# Substitutions in a minibinder against a bacterial cytochrome c domain-containing protein

The target is a bacterial cytochrome c domain-containing protein.

Target sequence: MKRLLLTLLLTLPFAAQAVDMENGKKLSRSCALCHGQLGQGTPGPASPRLAGTPAGYMVQQVEAYINGDRPNLRMVITSSLHSLSEDDIDDIAAYYESINLNKIAPGLSMIPQWPGNIAQGEAIYGEECKSCHRKNGMGKSRKGIPALALQYSQYLFRQIKMFQWRKRVHDDEPDDETFDNFSDQQIESILAYVSSLAPNNKR

Starting binder sequence: MYKEIIKFLGFIKSKGKFELAVSLADELEKVIMENGSLTLEDMEKVVYTFFSDEQTEEIEKAYEEWKKSQ

Predicted complex (target, then binder):
Amino acid sequence: MKRLLLTLLLTLPFAAQAVDMENGKKLSRSCALCHGQLGQGTPGPASPRLAGTPAGYMVQQVEAYINGDRPNLRMVITSSLHSLSEDDIDDIAAYYESINLNKIAPGLSMIPQWPGNIAQGEAIYGEECKSCHRKNGMGKSRKGIPALALQYSQYLFRQIKMFQWRKRVHDDEPDDETFDNFSDQQIESILAYVSSLAPNNKR
Amino acid sequence: MYKEIIKFLGFIKSKGKFELAVSLADELEKVIMENGSLTLEDMEKVVYTFFSDEQTEEIEKAYEEWKKSQ
């Protein structure tokens, strides 16, 4: 009994790691209505890029939408997020993480340059963002830290405001004060710098 | 309360009333953004303020049906 249970526990880790990319692709069709066929998103505050997003981050965000830590009733109801199983969410997240737009659809990978004071934005980014999101703005996928350089500036602006308003929790830290003292002009500057890091805007 | 609101909106959608479910979701979202939470009183105020008499009756009927099905 005890040795059999231990043997079962040693073999079960692979069952928890199995994802179904075909199921993820199938279920992503409801996401595609707003986020595009490849999850490329659209410029604007509402339909961010999903392609290439770290799976751990996406799972966490979908759960936050469902449990109310990150309110967005329109998206939850439109895509029926609340009806997804944990395995379904894992499969969708793995599917989107696997999409490299620069490789398979480079014309859809463009991030518009945001206007603003890039030098000021670089200074603020270096002090407040770089340690987690990296110098190149590409984040740390294995840590579930998303790429800011691959995301639309209007969406990022809205998310920074949501953090300031305590309508969204940054880094799972309810007491995170990173954004508290940024003026809107400083946010614009951060986004001018971050968008300049996108491959299509480099130099 | 938030999860129950999602279930109720999902119930409305399951009855083929997609636009009503989305419209209600949009108005409730504004309250959540302003107040940080949503009460049943808030939802009632939203419905009677922003929806037609016909839509209000539909929402009320759906709520009674949904409540009985729980």

All structures, and all verdicts on whether a substitution strengthens, weakens or maintains binding, are computed rather than measured.

## Helices 2 and 4 outside the contact surface

The E19P variant's affinity for the target is estimated to be lower than that of the starting design, which remains the running best. Neither glutamate nor proline at this helix 2 position keeps contact with the target. Elsewhere, binder Y2 moves its hydrogen bond from the backbone of target N72 to that of Y65. The contacts offer no clear cause, although proline restricts the backbone and may alter how helix 2 sits.

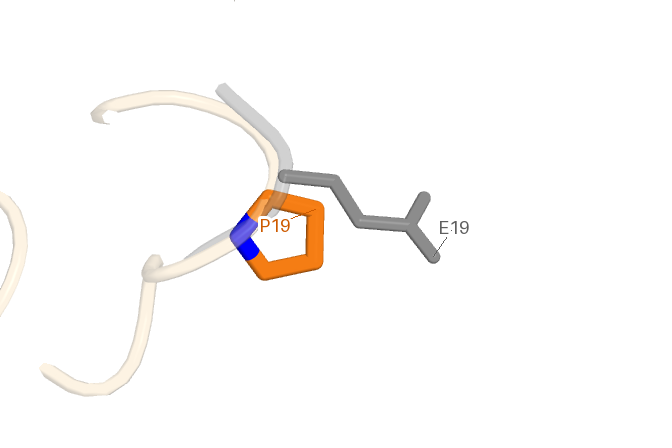
Close-up of E19P with the old side chain in gray and the new one in orange; target residues, blue in the close-ups, are too distant to appear here. These views use one predicted model apiece and draw its polar contacts as dashes; only those that persist from model to model count as bonds in the text.

Against the target, the W66F variant is predicted to perform on par with the running best. Binder position 66, in helix 4, makes no lasting contact with either side chain, and the smaller aromatic ring appears tolerated. Binder Y2 again loses its hydrogen bond to target N72, suggesting that this bond is dispensable. The substitution is not kept.

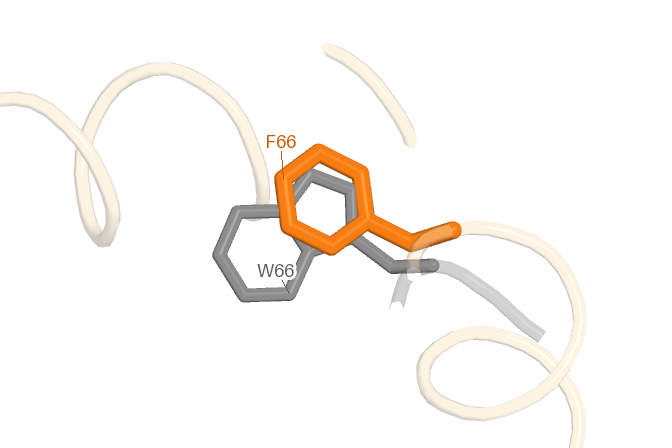
Close-up of W66F, with no target residue near enough to be drawn.

## The surface around target L73 and R74

Introducing E29F into the binder greatly decreases its predicted affinity. Binder E29, in helix 2, lies against target P71 and N72 and hydrogen-bonds to the backbone of L73. With phenylalanine, the binder cannot be placed reliably on the target. The ring cannot replace that hydrogen bond and is probably too bulky for a site so near the target's main chain, so E29 stays.

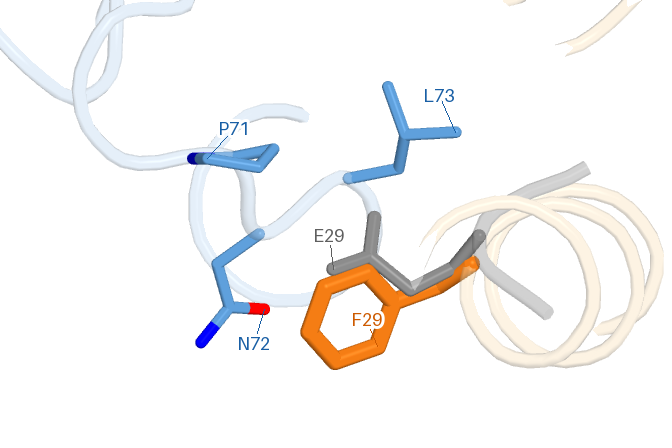
Close-up of E29F with target P71, N72 and L73.

Once L9F is in the sequence, affinity is expected to be much lower. Binder L9, in helix 1, meets the hydrophobic side chains of target L73 and I77, whereas the variant yields no dependable model of the complex. Phenylalanine is also hydrophobic, so the likely difficulty is fitting a larger, flat ring into space suited to leucine. L9 is retained.

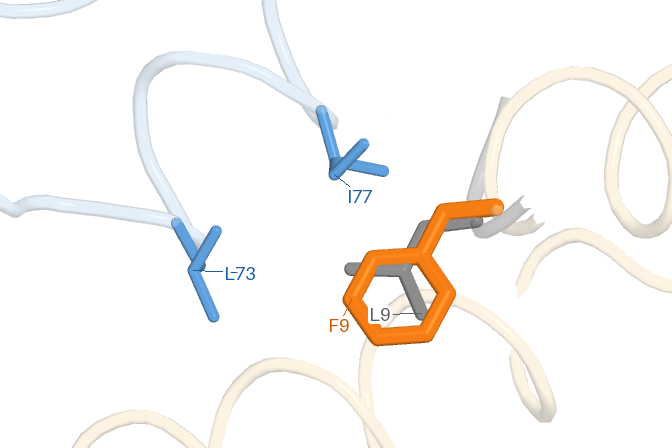
Close-up of L9F with target L73 and I77.

The L9W+G10M variant's affinity is estimated to be far below that of the running best. Tryptophan replaces the leucine that rests on target L73 and I77, and methionine adds a long side chain where binder G10 only grazes target I77 and H82. No well-defined binding mode emerges. Crowding at position 9 would agree with the L9F result, but the share due to G10M cannot be separated. Both substitutions are dropped.

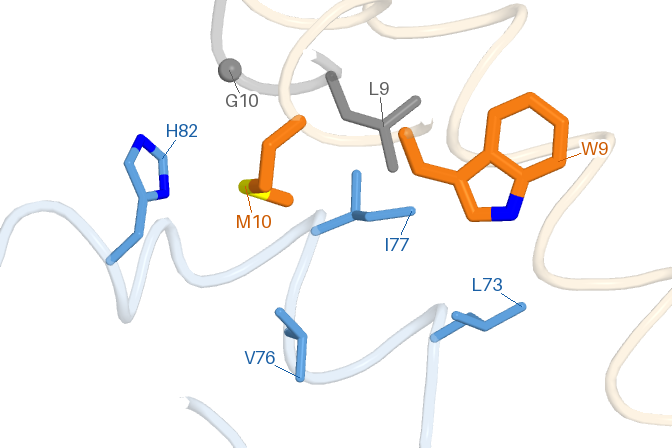
Close-up of L9W+G10M with target L73, V76, I77 and H82.

The D26Y variant is predicted to perform far worse than the running best. Binder D26, in helix 2, forms a salt bridge with target R74; tyrosine lies against the same arginine but offers no opposite charge. Binder E29 also gains a hydrogen bond to the backbone of target R74 while losing its packing against P71. The charge pair seems to be worth much more than the contacts that replace it, and D26 stays.

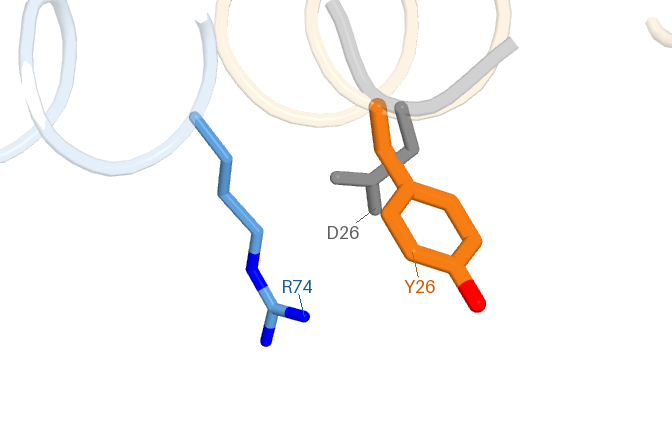
Close-up of D26Y with target R74.

Introducing I6H sharply reduces the binder's computed affinity. Binder I6, in helix 1, sits in a largely hydrophobic patch formed by target I66, L73, V76 and H82. With histidine there, the arrangement of the complex becomes uncertain. A polar, planar ring plausibly fills this patch poorly and gives up favorable interactions with water on entering it. The running best keeps I6.

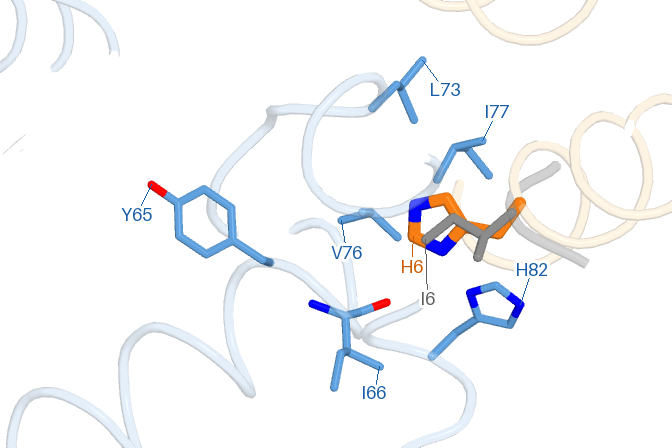
Close-up of I6H with target Y65, I66, L73, V76, I77 and H82.

## Helix 4 away from the target

With T56V in the sequence, affinity is expected to be essentially unchanged. The substitution exchanges a hydroxyl for a methyl group in helix 4, and neither side chain engages the target consistently. No other contact shifts, as might be anticipated for a similarly sized residue outside the interface. The variant is not carried forward.

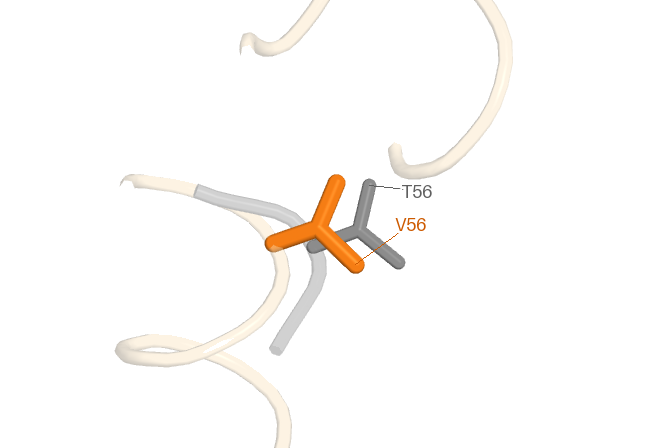
Close-up of T56V, with no target residue within drawing distance.

## The rim of the interface, near target P71 and R74

The Y2S variant's affinity is estimated to be lower than that of the running best. Binder Y2, at the start of helix 1, spreads across target N67, G68, P71 and L73 and hydrogen-bonds to the backbone of N72. Serine only brushes target N67, and binder I6 also loses contact with target V76 and H82. Since W66F loses the same hydrogen bond at no evident cost, the missing ring packing is the likelier cause. Y2 is retained.

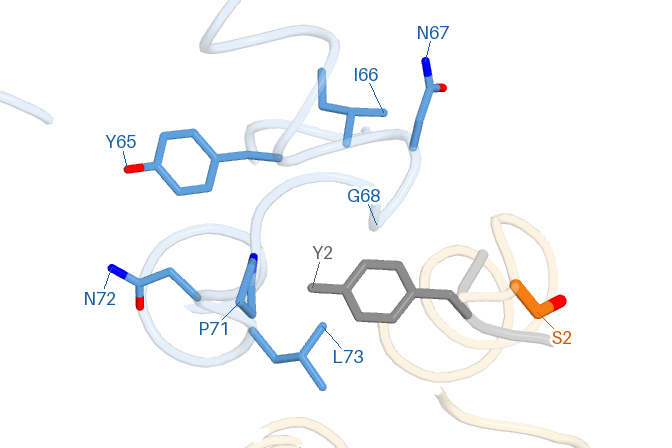
Close-up of Y2S with target Y65, I66, N67, G68, P71, N72 and L73.

Against the target, the F18L+I32V variant is predicted to perform better than the running best. Both positions lie in helix 2. Binder F18 has no persistent target contact, while L18 makes a glancing one with target I77; V32, like the larger isoleucine before it, rests on target P71. Binder Y2 loses its packing against target P71 and its hydrogen bond to N72. These contacts do not readily explain the gain, and neither substitution can be credited alone. The pair is carried forward as the new running best.

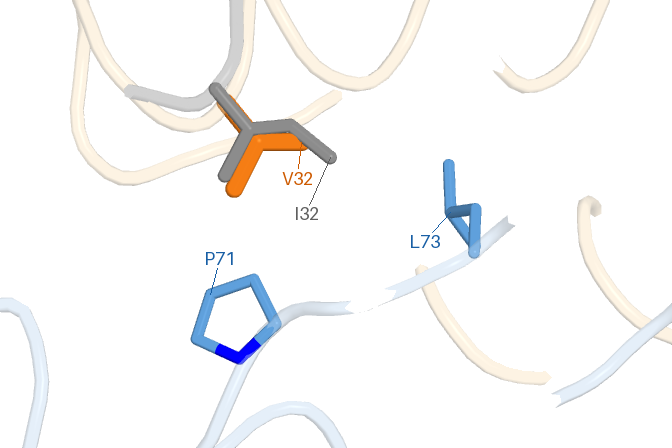
Close-up of I32V with target P71 and L73.

Introducing V22R into this binder decreases its predicted affinity. Binder V22, in helix 2, lies against target R74. Arginine keeps that contact and adds a hydrogen bond to target T78, but it also brings a positive charge close to that of R74. Repulsion probably outweighs the new bond, in keeping with the apparent value of the negative charge on binder D26. V22 stays.

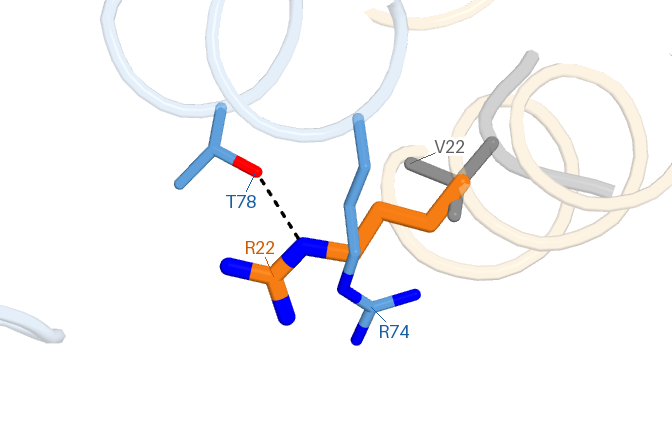
Close-up of V22R with target R74 and T78.

## Helix 2 along target P71 to R74

Once E29Q is in the sequence, affinity is expected to be much higher. In the running best, binder E29 contacts target P71 and N72 and hydrogen-bonds to the backbone of N72 and L73. Q29 preserves the packing but bonds to the backbone of target P71 and L73, and binder M33 gains a contact with P71.

Glutamine has nearly the shape of glutamate, but its amide can donate hydrogen bonds as well as accept them. Proline has no backbone NH, so P71 offers only its carbonyl oxygen, which a charged carboxylate cannot satisfy. The improvement plausibly comes from this better match, perhaps helped by removing a charge from a partly buried site. The variant becomes the running best.

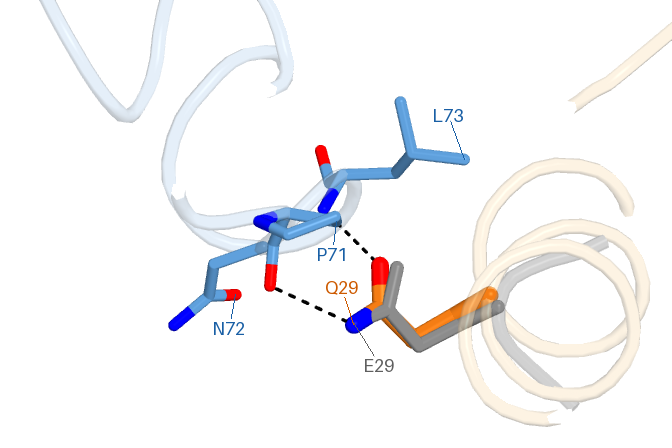
Close-up of E29Q with target P71, N72 and L73.

The A25Y+D26Q variant's affinity is estimated to be far lower than that of the running best. Binder A25 presents a methyl group to target L73, and its neighbor D26 pairs with target R74; the variant has no trustworthy placement on the target. Tyrosine may be too large for the space beside L73, and glutamine removes the negative charge, as D26Y does. Either could account for the loss, and neither is kept.

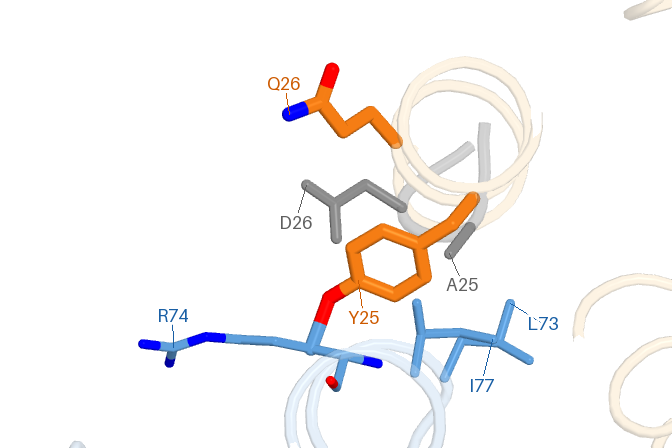
Close-up of A25Y+D26Q with target L73, R74 and I77.

## The flanks near target K167 and S80

The Q29N+M33E variant is predicted to perform worse than the running best. Binder N29, shorter than glutamine, packs against target P71 and L73 instead of P71 and N72. It keeps the backbone hydrogen bond to L73 but trades the one to P71 for one to N72. Binder M33 touches target P71, M162 and K167 and makes a backbone hydrogen bond with K167, whereas E33 retains only the packing against P71 and K167. Shorter reach at position 29, lost hydrophobic surface at position 33, or both may be responsible. The running best is unchanged.

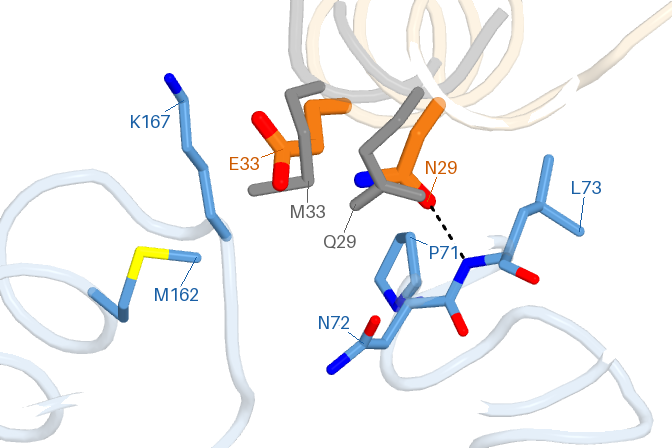
Close-up of Q29N+M33E with target P71, N72, L73, M162 and K167.

Introducing K13E+V32I lowers the binder's modelled affinity. Binder K13, in helix 1, hydrogen-bonds to target S80 and to the backbone of I77 and T78, while E13 holds no stable contact. Lysine suits the carbonyl oxygens exposed at the end of this target helix, which a carboxylate would tend to repel.

The restored binder I32 touches target L73 as well as P71, and binder Q29 and M33 lose their packing against P71. Binder Y2 gains a hydrogen bond to the backbone of target Y65, and binder L9 gains contact with target L73. Losing the lysine's bonds is a plausible cause, but V32I also undoes part of an earlier favorable pair, so the effects cannot be separated. Neither substitution is adopted.

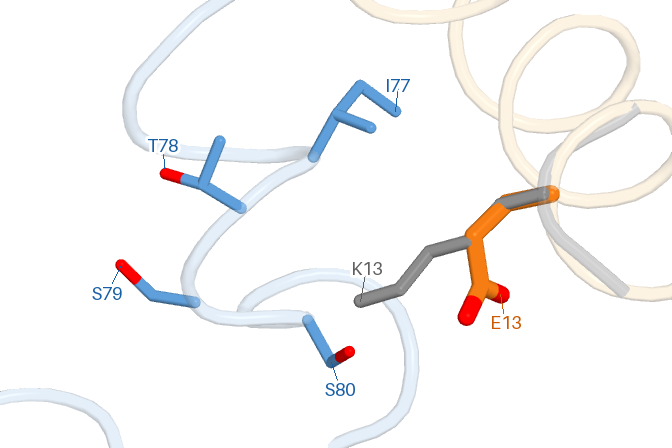
Close-up of K13E with target I77, T78, S79 and S80.

With S14D+M33L in the sequence, affinity is expected to stay about the same. Binder position 14, in helix 1, has no sustained target contact as either serine or aspartate. Binder L33 keeps the packing and backbone hydrogen bond with target K167 but gives up methionine's contacts with target P71 and M162. Those contacts therefore seem to matter little, unless S14D offsets their loss. The pair is not carried forward.

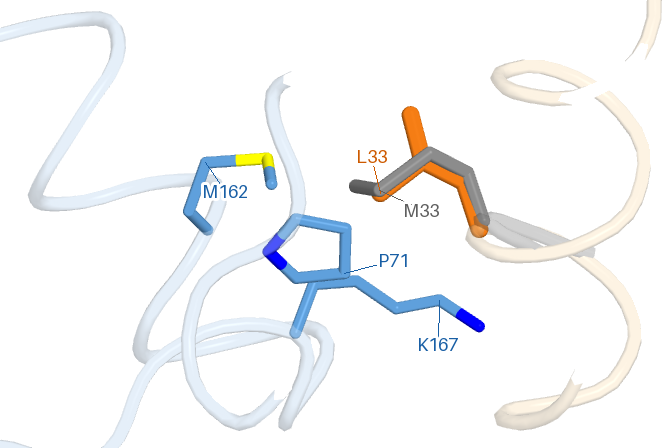
Close-up of M33L with target P71, M162 and K167.

## The whole interface

The best design overall carries F18L+E29Q+I32V. It is predicted to bind far better than the starting design, and its interface is modelled with confidence.

Final binder sequence: MYKEIIKFLGFIKSKGKLELAVSLADELQKVVMENGSLTLEDMEKVVYTFFSDEQTEEIEKAYEEWKKSQ

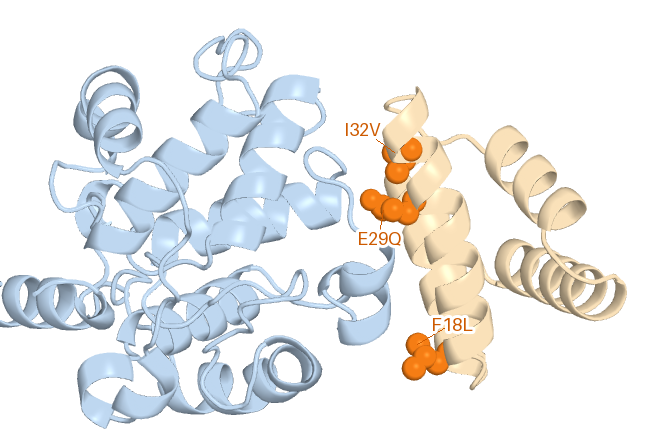
The whole final complex, with the target in pale blue, the binder in pale orange and the side chains that differ from the start as orange spheres.

The predictions favor a binder whose helices 1 and 2 cover the hydrophobic surface around target L73 and I77 and satisfy the polar groups beside it. In helix 1, this means an aromatic ring at position 2 and aliphatic side chains at positions 6 and 9. Lysine at position 13 is probably also useful, as a hydrogen-bond donor to the end of the target helix.

In helix 2, the clearest preference is for glutamine at position 29, where a neutral amide reaches the backbone of target P71 and L73. Target R74 is best met by a negative charge at binder position 26 and an uncharged residue such as valine at position 22. Evidence from paired substitutions is less certain, but it supports a small residue at binder position 25, leucine at 18 together with valine at 32, and methionine or leucine at 33.

The predictions disfavor aromatic rings at binder positions 9, 26 and 29, and possibly 25, along with histidine at 6, serine at 2, proline at 19 and a positive charge beside target R74. The conservative substitutions in helix 4, away from the target, offer no predicted gain.